# Side chains at the interface: a minibinder for prephenate dehydrogenase

A lone lysine supplies the only positively charged side chain in a helical site otherwise lined mostly with aliphatic and uncharged polar residues. The site belongs to prephenate dehydrogenase from Paraferrimonas, and the sequence shown may be just one domain of the protein.

Target: MATDTVLAQIRASLQTAYRQVHDADKTLEQLGQKGHANFGKIFKADQGFTAESNRFMPYLEEVVSDYDKLAASEQLDPEQLKPLVSKLGLLLNTLAQFKQQLSGAQKSQS

Starting binder, 77 residues: SLSAEEVIELAEEMIEEIESGDSPFVEEARKLYVAVLLYLISLLKESKGKKKKKIAKLAIKIVKLFKKLKKIFKKQN

Folding the sequences together gives this model.
Amino acid sequence: MATDTVLAQIRASLQTAYRQVHDADKTLEQLGQKGHANFGKIFKADQGFTAESNRFMPYLEEVVSDYDKLAASEQLDPEQLKPLVSKLGLLLNTLAQFKQQLSGAQKSQS
Amino acid sequence: SLSAEEVIELAEEMIEEIESGDSPFVEEARKLYVAVLLYLISLLKESKGKKKKKIAKLAIKIVKLFKKLKKIFKKQN
């Protein structure tokens, strides 16, 4: 019951993140082709990710892997829940801010 | 150390903070965090003894995590 509710919400959040990652990574690729090649890692080493990338998809793949491990149990392992939620939340908030910054930059172009 | 009832109150207070109008979290993250806190409250109410104490410690860590994240994203606004 409560387990099913939180797993369903994590799945919904992953679906949202996937769509936003797809769009964000496409934008990052286009910026790189225009000579903006100095992208650092999206997340710092102390933010809980093992992945190190200048794209979002590897970070999402890490969270999906965490979800698969969490969902394999009859009852959610609380020690697995915390790092998953931390990373997914960071991803969701950062993707939203990235998209918002791009919309502002595009509006200033005329 | 905090009792399980006190930890439930902390979690309920955190839910109110997350859903407040001045919350810095995006909608999808708010839904995620609230779902997690409700799950932990449910576990605390169901569990007994040593398991209850372990879950209470985790719930405190997660509330602290959300307070830390709130500060991070409030700074970016």

All structures and effects on binding described here are computational predictions, not measurements.

The binder meets the target through its second and third helices and the loop before the second. Substitutions are always in the binder. Each variant is built on and compared with the current lead, initially the starting design.

## Glutamate 28 to lysine, isoleucine 62 to tryptophan

Glu28 hydrogen-bonds to target Gln9 and Ser13 and touches Thr16 and Leu92; Ile62 rests against target Lys82. The variant ranks about the same and is not kept. Lys28 retains only Thr16, while Trp62 spreads across target Leu81, Lys82 and Val85. Added hydrophobic packing may offset the lost hydrogen bonds.

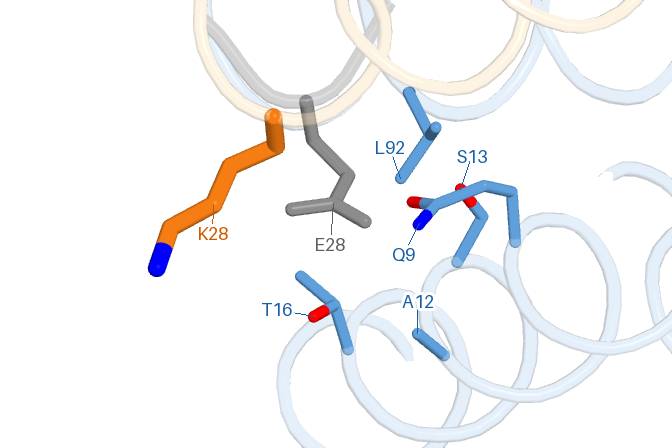
Glutamate 28 to lysine near target Gln9, Ser13 and Thr16, with the old side chain gray, the new one orange and target residues blue. The close-ups each come from a single predicted structure, whose polar contacts are dashed; only those that persist from model to model count as bonds in the text.

## Glutamate 28 to aspartate, tyrosine 39 to histidine

Glu28 bonds to target Gln9 and Ser13. Tyr39 nestles among target Ala2, Thr3, Val6, Leu76 and Leu81, hydrogen-bonding to the Leu76 backbone. This variant is expected to be a much weaker binder. Asp28 bonds to Thr16 instead, and His39 loses Thr3, Leu81 and the backbone bond. The smaller, more polar ring probably fills this pocket poorly.

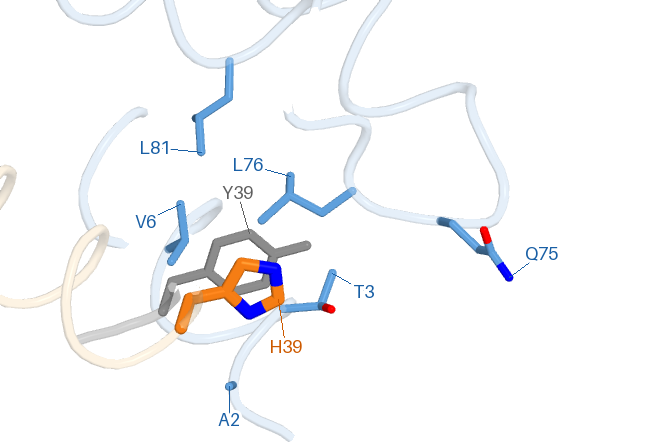
Tyrosine 39 to histidine among target Ala2, Thr3, Val6, Leu76 and Leu81.

## Isoleucine 62 to lysine, phenylalanine 66 to alanine

Ile62 touches target Lys82, and Phe66 covers target Val85. Replacing both is predicted to be very harmful. Neither new residue holds a steady contact. The likely costs are lost hydrophobic surface and a positive charge introduced near Lys82.

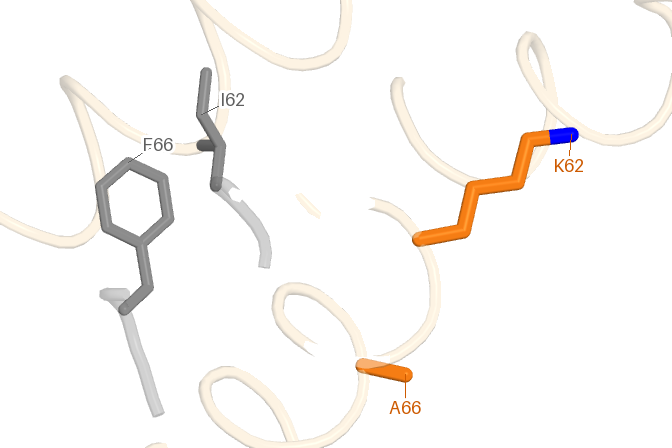
Isoleucine 62 to lysine and phenylalanine 66 to alanine, with the old binder overlaid on the new pose and no target residue near enough to draw.

## Tyrosine 39 to tryptophan, serine 42 to alanine

Tyr39 occupies its pocket, while Ser42 only grazes target Ala2. The pair ranks worse. Trp39 adds target Pro78 and trades the Leu76 backbone bond for one to Thr3; Ala42 has no stable contact. The pocket still looks filled, so the contacts do not readily explain the decline.

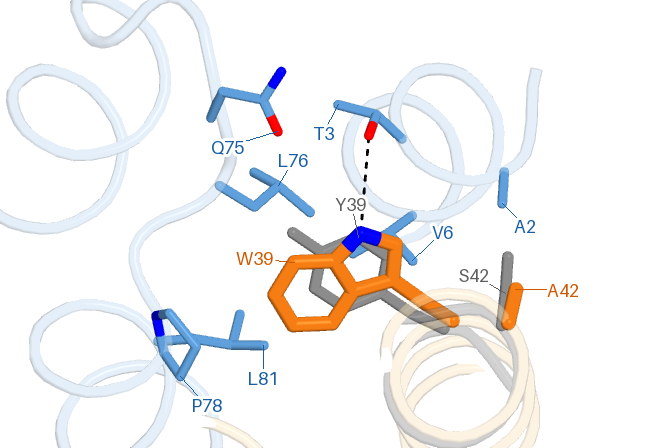
Tyrosine 39 to tryptophan and serine 42 to alanine near target Ala2, Thr3, Leu76 and Pro78.

## Tyrosine 39 to aspartate, leucine 58 to methionine

Tyr39 lies against target Val6, Leu76 and Leu81, and Leu58 meets target Pro78. The result ranks far worse, with no reliable placement of the binder. A short, charged carboxylate in a largely nonpolar pocket is the more obvious suspect, though the methionine may contribute.

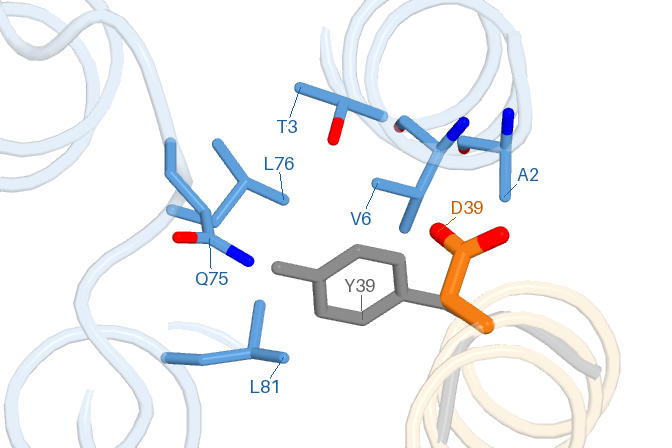
Tyrosine 39 to aspartate, overlaid on the earlier pose near target Val6, Leu76 and Leu81.

## Phenylalanine 25 to isoleucine, isoleucine 62 to serine

Phe25, in the loop, just brushes target Asn93, and Ile62 contacts target Lys82. Much weaker binding is expected, and the modelled arrangement becomes uncertain. Serine may offer too little nonpolar surface for the lysine's hydrocarbon stem, or Phe25 may help shape the loop.

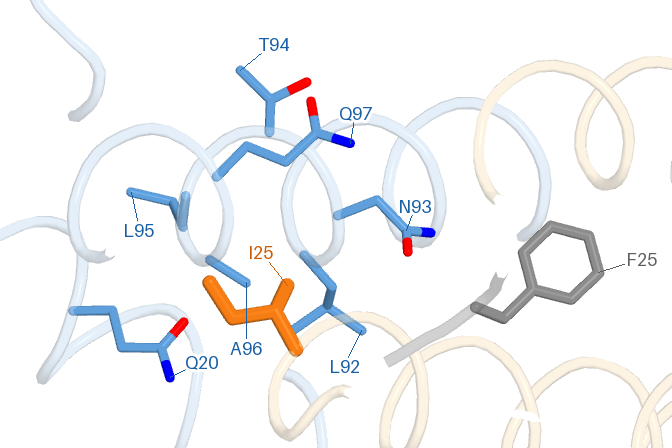
Phenylalanine 25 to isoleucine, overlaid on the earlier pose near target Leu92, Asn93 and Ala96.

## Glutamate 28 to tyrosine, lysine 51 to methionine

Glu28 hydrogen-bonds to target Gln9 and Ser13, and Lys51 to target Gln75. These substitutions are predicted to be very harmful. Tyr28 leans on target Thr16 and Leu92, while Met51 makes no lasting contact. Both positions lose their hydrogen bonds, apparently without enough packing in return.

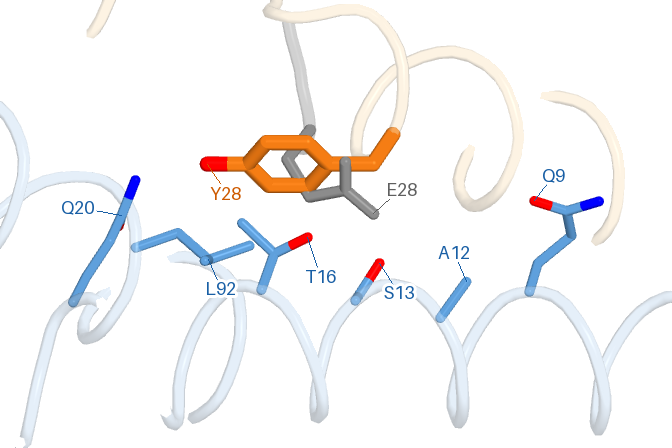
Glutamate 28 to tyrosine near target Gln9, Ser13, Thr16 and Leu92.

## Alanine 35 to aspartate, glutamine 76 to arginine

Ala35 sits against target Gln9, and the binder's Gln76 hydrogen-bonds to target Gln97. The variant ranks far worse and has no dependable pose. Both substitutions put charge where a neutral residue meets the target, and either could be responsible.

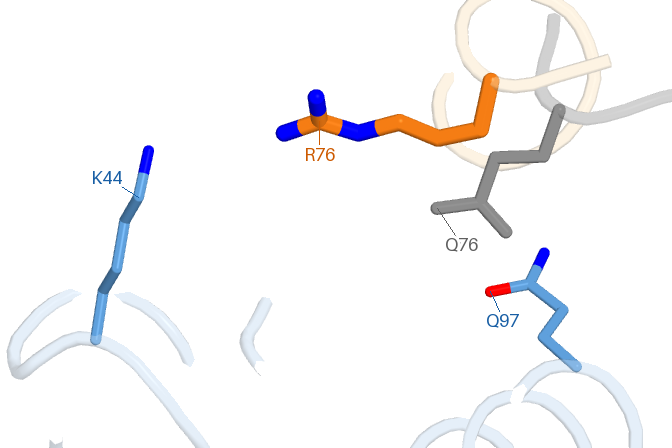
Glutamine 76 to arginine near target Lys44 and Gln97.

## Glutamate 28 to lysine, tyrosine 39 to isoleucine

Glu28 bonds to target Gln9 and Ser13, and Tyr39 fills the pocket by target Leu76. A much weaker binder is predicted, its position unresolved. Lys28 was tolerated alongside Trp62, so suspicion falls on Ile39, which is hydrophobic but lacks a ring's reach. However, Trp62 may have masked a cost of Lys28.

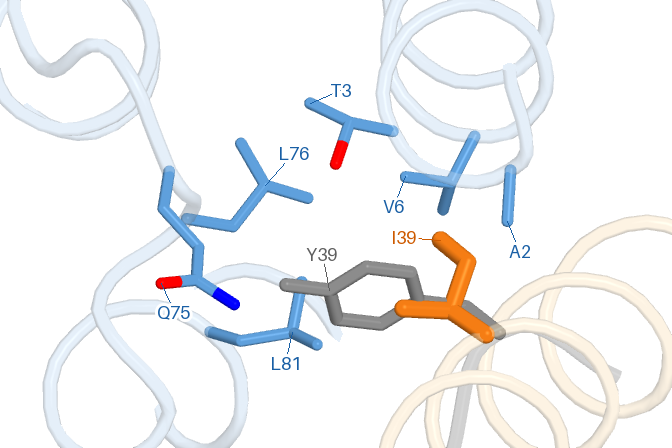
Tyrosine 39 to isoleucine, overlaid on the earlier pose near target Val6, Leu76 and Leu81.

## Leucine 32 to phenylalanine, leucine 65 to glutamine

Leu32 fits against target Ile10 and Leu88, and Leu65 against target Ser86. This combination ranks far worse. Phe32 adds target Gln9 and Val85, and Gln65 hydrogen-bonds to Ser86, but binder residues 28, 33 and 39 all shed contacts. The larger ring may wedge the helices apart, so new contacts need not mean a better fit.

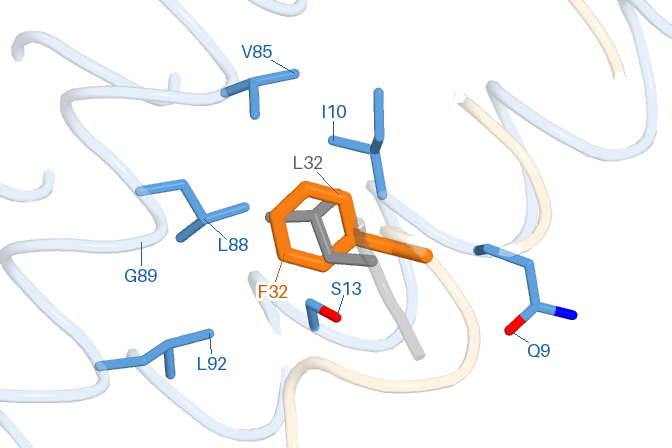
Leucine 32 to phenylalanine among target Gln9, Ile10, Val85 and Leu88.

## Glutamate 28 to glutamine, alanine 35 to methionine

Both old residues meet target Gln9, Glu28 through a hydrogen bond and Ala35 through packing. The variant is expected to be a weaker binder. Gln28 keeps the bond to target Ser13 but not Gln9. Met35 extends to target Thr5 and Val6, and Tyr39 loses target Thr3, perhaps through crowding.

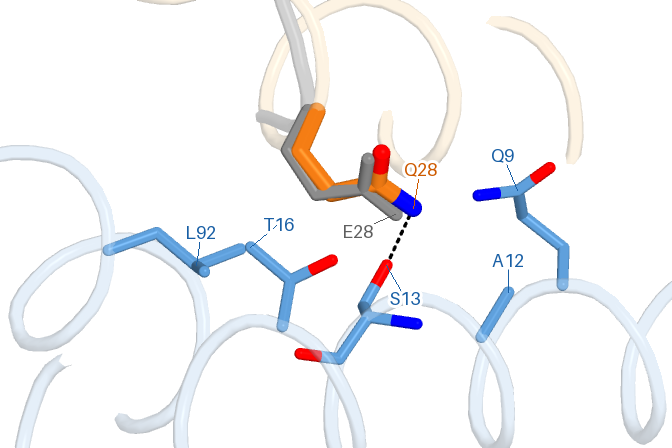
Glutamate 28 to glutamine near target Gln9, Ser13, Thr16 and Leu92.

## Lysine 61 to glutamate, isoleucine 62 to leucine

Lys61 and Ile62 both lie against target Lys82. The pair is predicted to be helpful, and this variant becomes the current lead. Glu61 forms a salt bridge with Lys82, while Leu62 preserves the packing. Replacing like charges with opposite ones is a plausible benefit, but leucine's different shape could matter as much.

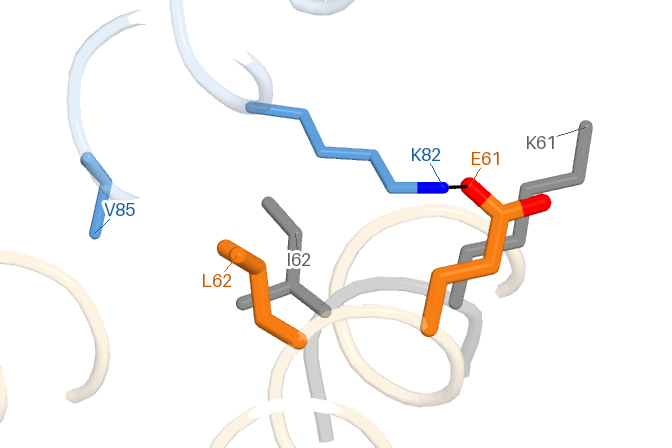
Lysine 61 to glutamate and isoleucine 62 to leucine beside target Lys82 and Val85.

## Tyrosine 39 to tryptophan, leucine 58 to isoleucine

In the current lead, Tyr39 fills its pocket without the backbone bond, and Leu58 touches target Pro78 and Lys82. The substitutions are predicted to be harmless but bring no gain, so neither is kept. Trp39 retains the pocket contacts, adds Pro78 and bonds to target Thr3; Ile58 exchanges Lys82 for target Glu79. Tryptophan seems to fit, though neither variant containing it improves the ranking.

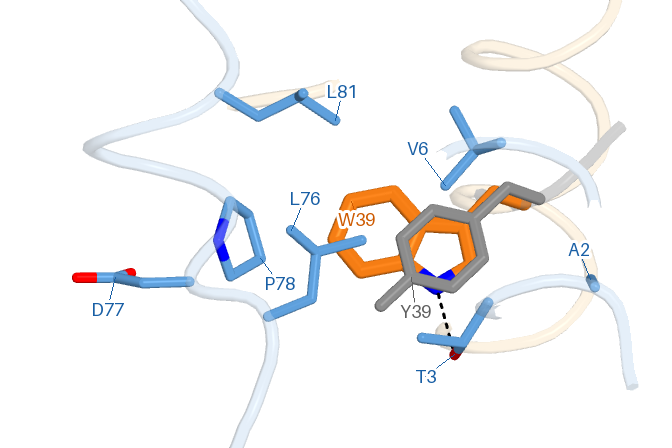
Tyrosine 39 to tryptophan among target Thr3, Val6, Leu76, Pro78 and Leu81.

## Valine 26 to serine, leucine 58 to isoleucine

Val26 touches target Leu92, Asn93 and Ala96, and its backbone hydrogen-bonds to Asn93. Leu58 meets target Pro78 and Lys82. This variant is expected to be a stronger binder and takes over as the current lead. Ser26 keeps only the backbone bond, and Ile58 lies against target Pro78 and Glu79. Serine may suit the loop better, but the contacts offer no clear explanation.

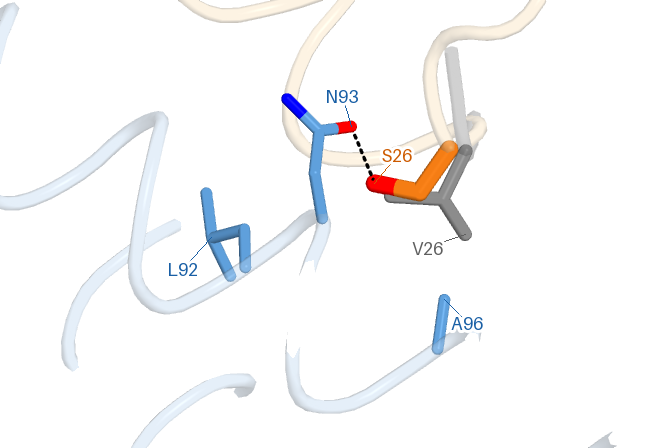
Valine 26 to serine near target Leu92, Asn93 and Ala96.

## Alanine 29 to glutamate, phenylalanine 66 to leucine

Ala29 rests on target Leu92, and Phe66 on target Val85. The variant ranks worse. Glu29 still touches Leu92, but Leu66 falls short of the target. Ser26 loses its backbone bond and Glu28 its packing, although Glu28 gains a hydrogen bond to target Thr16. Bulk at position 29 may displace these neighbors.

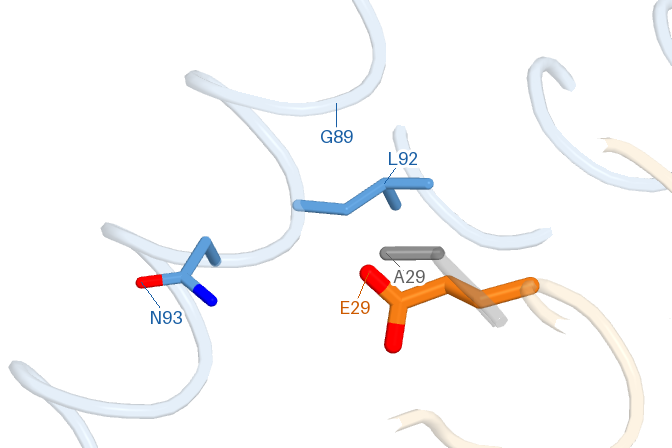
Alanine 29 to glutamate near target Gly89, Leu92 and Asn93.

## Alanine 35 to aspartate, tyrosine 39 to arginine

Ala35 contacts target Gln9, and Tyr39 reaches target Leu76 and Leu81. The change is predicted to be harmful, and the binder shifts. Asp35 stays by Gln9, while Arg39 abandons both leucines and lies along target Thr5, Val6 and Gln9. The nonpolar pocket probably disfavors its charge.

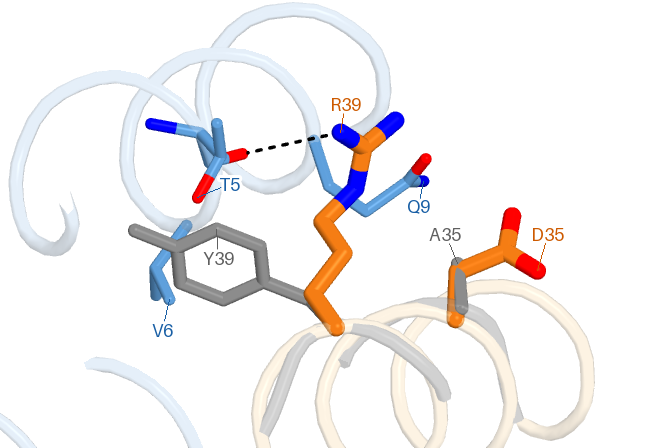
Alanine 35 to aspartate and tyrosine 39 to arginine near target Thr5, Val6 and Gln9, with the old binder overlaid on the new pose.

## Leucine 32 to glutamate, leucine 65 to isoleucine

Leu32 contacts target Ile10 and Leu88, and Leu65 target Ser86. The variant is expected to bind much more weakly. Glu32 bonds to target Ser13 but loses Leu88, while Ile65 adds target Lys82. The hydrogen bond probably cannot repay the cost of placing a carboxylate on a hydrophobic patch.

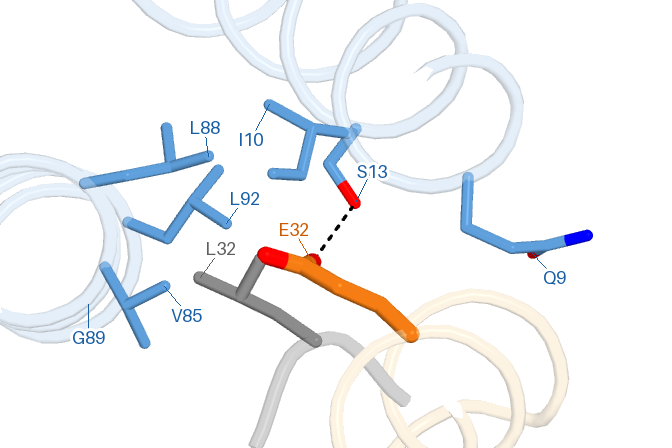
Leucine 32 to glutamate among target Ile10, Ser13 and Leu88.

## Alanine 29 to methionine, isoleucine 58 to leucine

Ala29 touches target Leu92, and Ile58 target Pro78 and Glu79. Together the substitutions rank far worse. Both new residues keep those partners, yet Ser26 again loses its backbone bond and Glu28 its packing. The same disturbance accompanied Glu29, suggesting that position 29 has little room, though restoring Leu58 may also carry a cost.

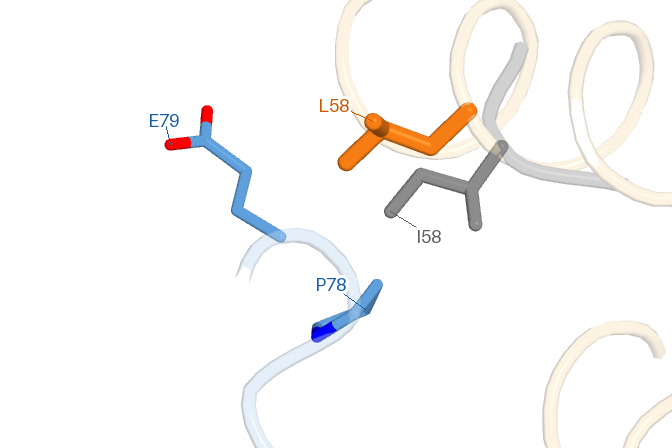
Isoleucine 58 to leucine beside target Pro78 and Glu79.

## Lysine 31 to glutamate, glutamate 61 to lysine

Lys31 scarcely reaches target Gln9, while Glu61 forms the salt bridge with target Lys82. The ranking is essentially unchanged, and the current lead stays. Glu31 remains peripheral, and Lys61 touches Lys82 without a bridge. Unless Glu31 compensates, the bridge contributes little, and Leu62 may explain more of the earlier gain.

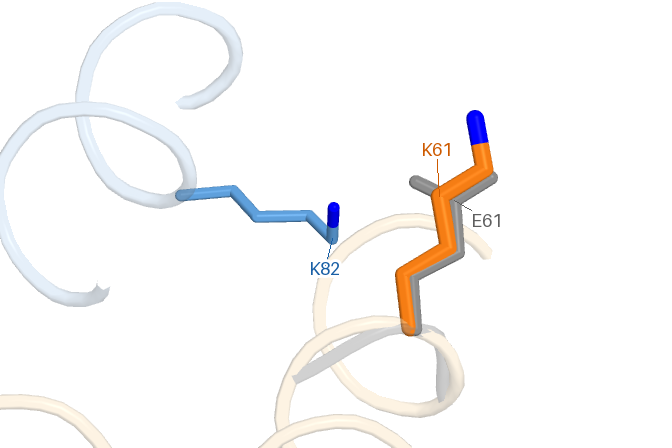
Glutamate 61 to lysine beside target Lys82.

## The final design and what this target wants

The best design carries valine 26 to serine, leucine 58 to isoleucine, lysine 61 to glutamate and isoleucine 62 to leucine. It ranks far better than the start and has a confidently predicted interface.

Final binder: SLSAEEVIELAEEMIEEIESGDSPFSEEARKLYVAVLLYLISLLKESKGKKKKKIAKIAIELVKLFKKLKKIFKKQN

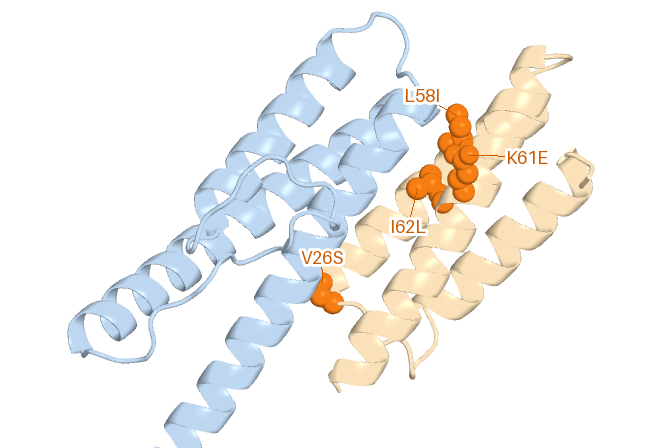
The final complex, with the target pale blue, the binder pale orange and side chains that differ from the start as orange spheres.

Because substitutions came in pairs, individual preferences are inferences. On the binder's second helix, the predictions favor a large aromatic at 39, preferably tyrosine, for the pocket around target Val6, Leu76 and Leu81. They favor leucine at 32 against target Ile10 and Leu88, and small alanines at 29 and 35. No replacement improves on Glu28. In the loop, serine suffices at 26, keeping the backbone bond to target Asn93.

On the third helix, the favored residues are isoleucine at 58 by target Pro78, a hydrophobic residue such as leucine at 62 by Lys82, leucine at 65 by Ser86 and phenylalanine at 66 over Val85. Glutamate at 61 complements Lys82 but appears dispensable. Binder Tyr33, Val36, Leu69 and Phe73 also carry the interface, but remain untested.

The predictions argue against charged or smaller residues at 39, charge or extra bulk at 29, 32 and 35, polar residues at 62, and shrinking 66. Above all, they favor preserving the snug hydrophobic fit over adding contacts that disturb it.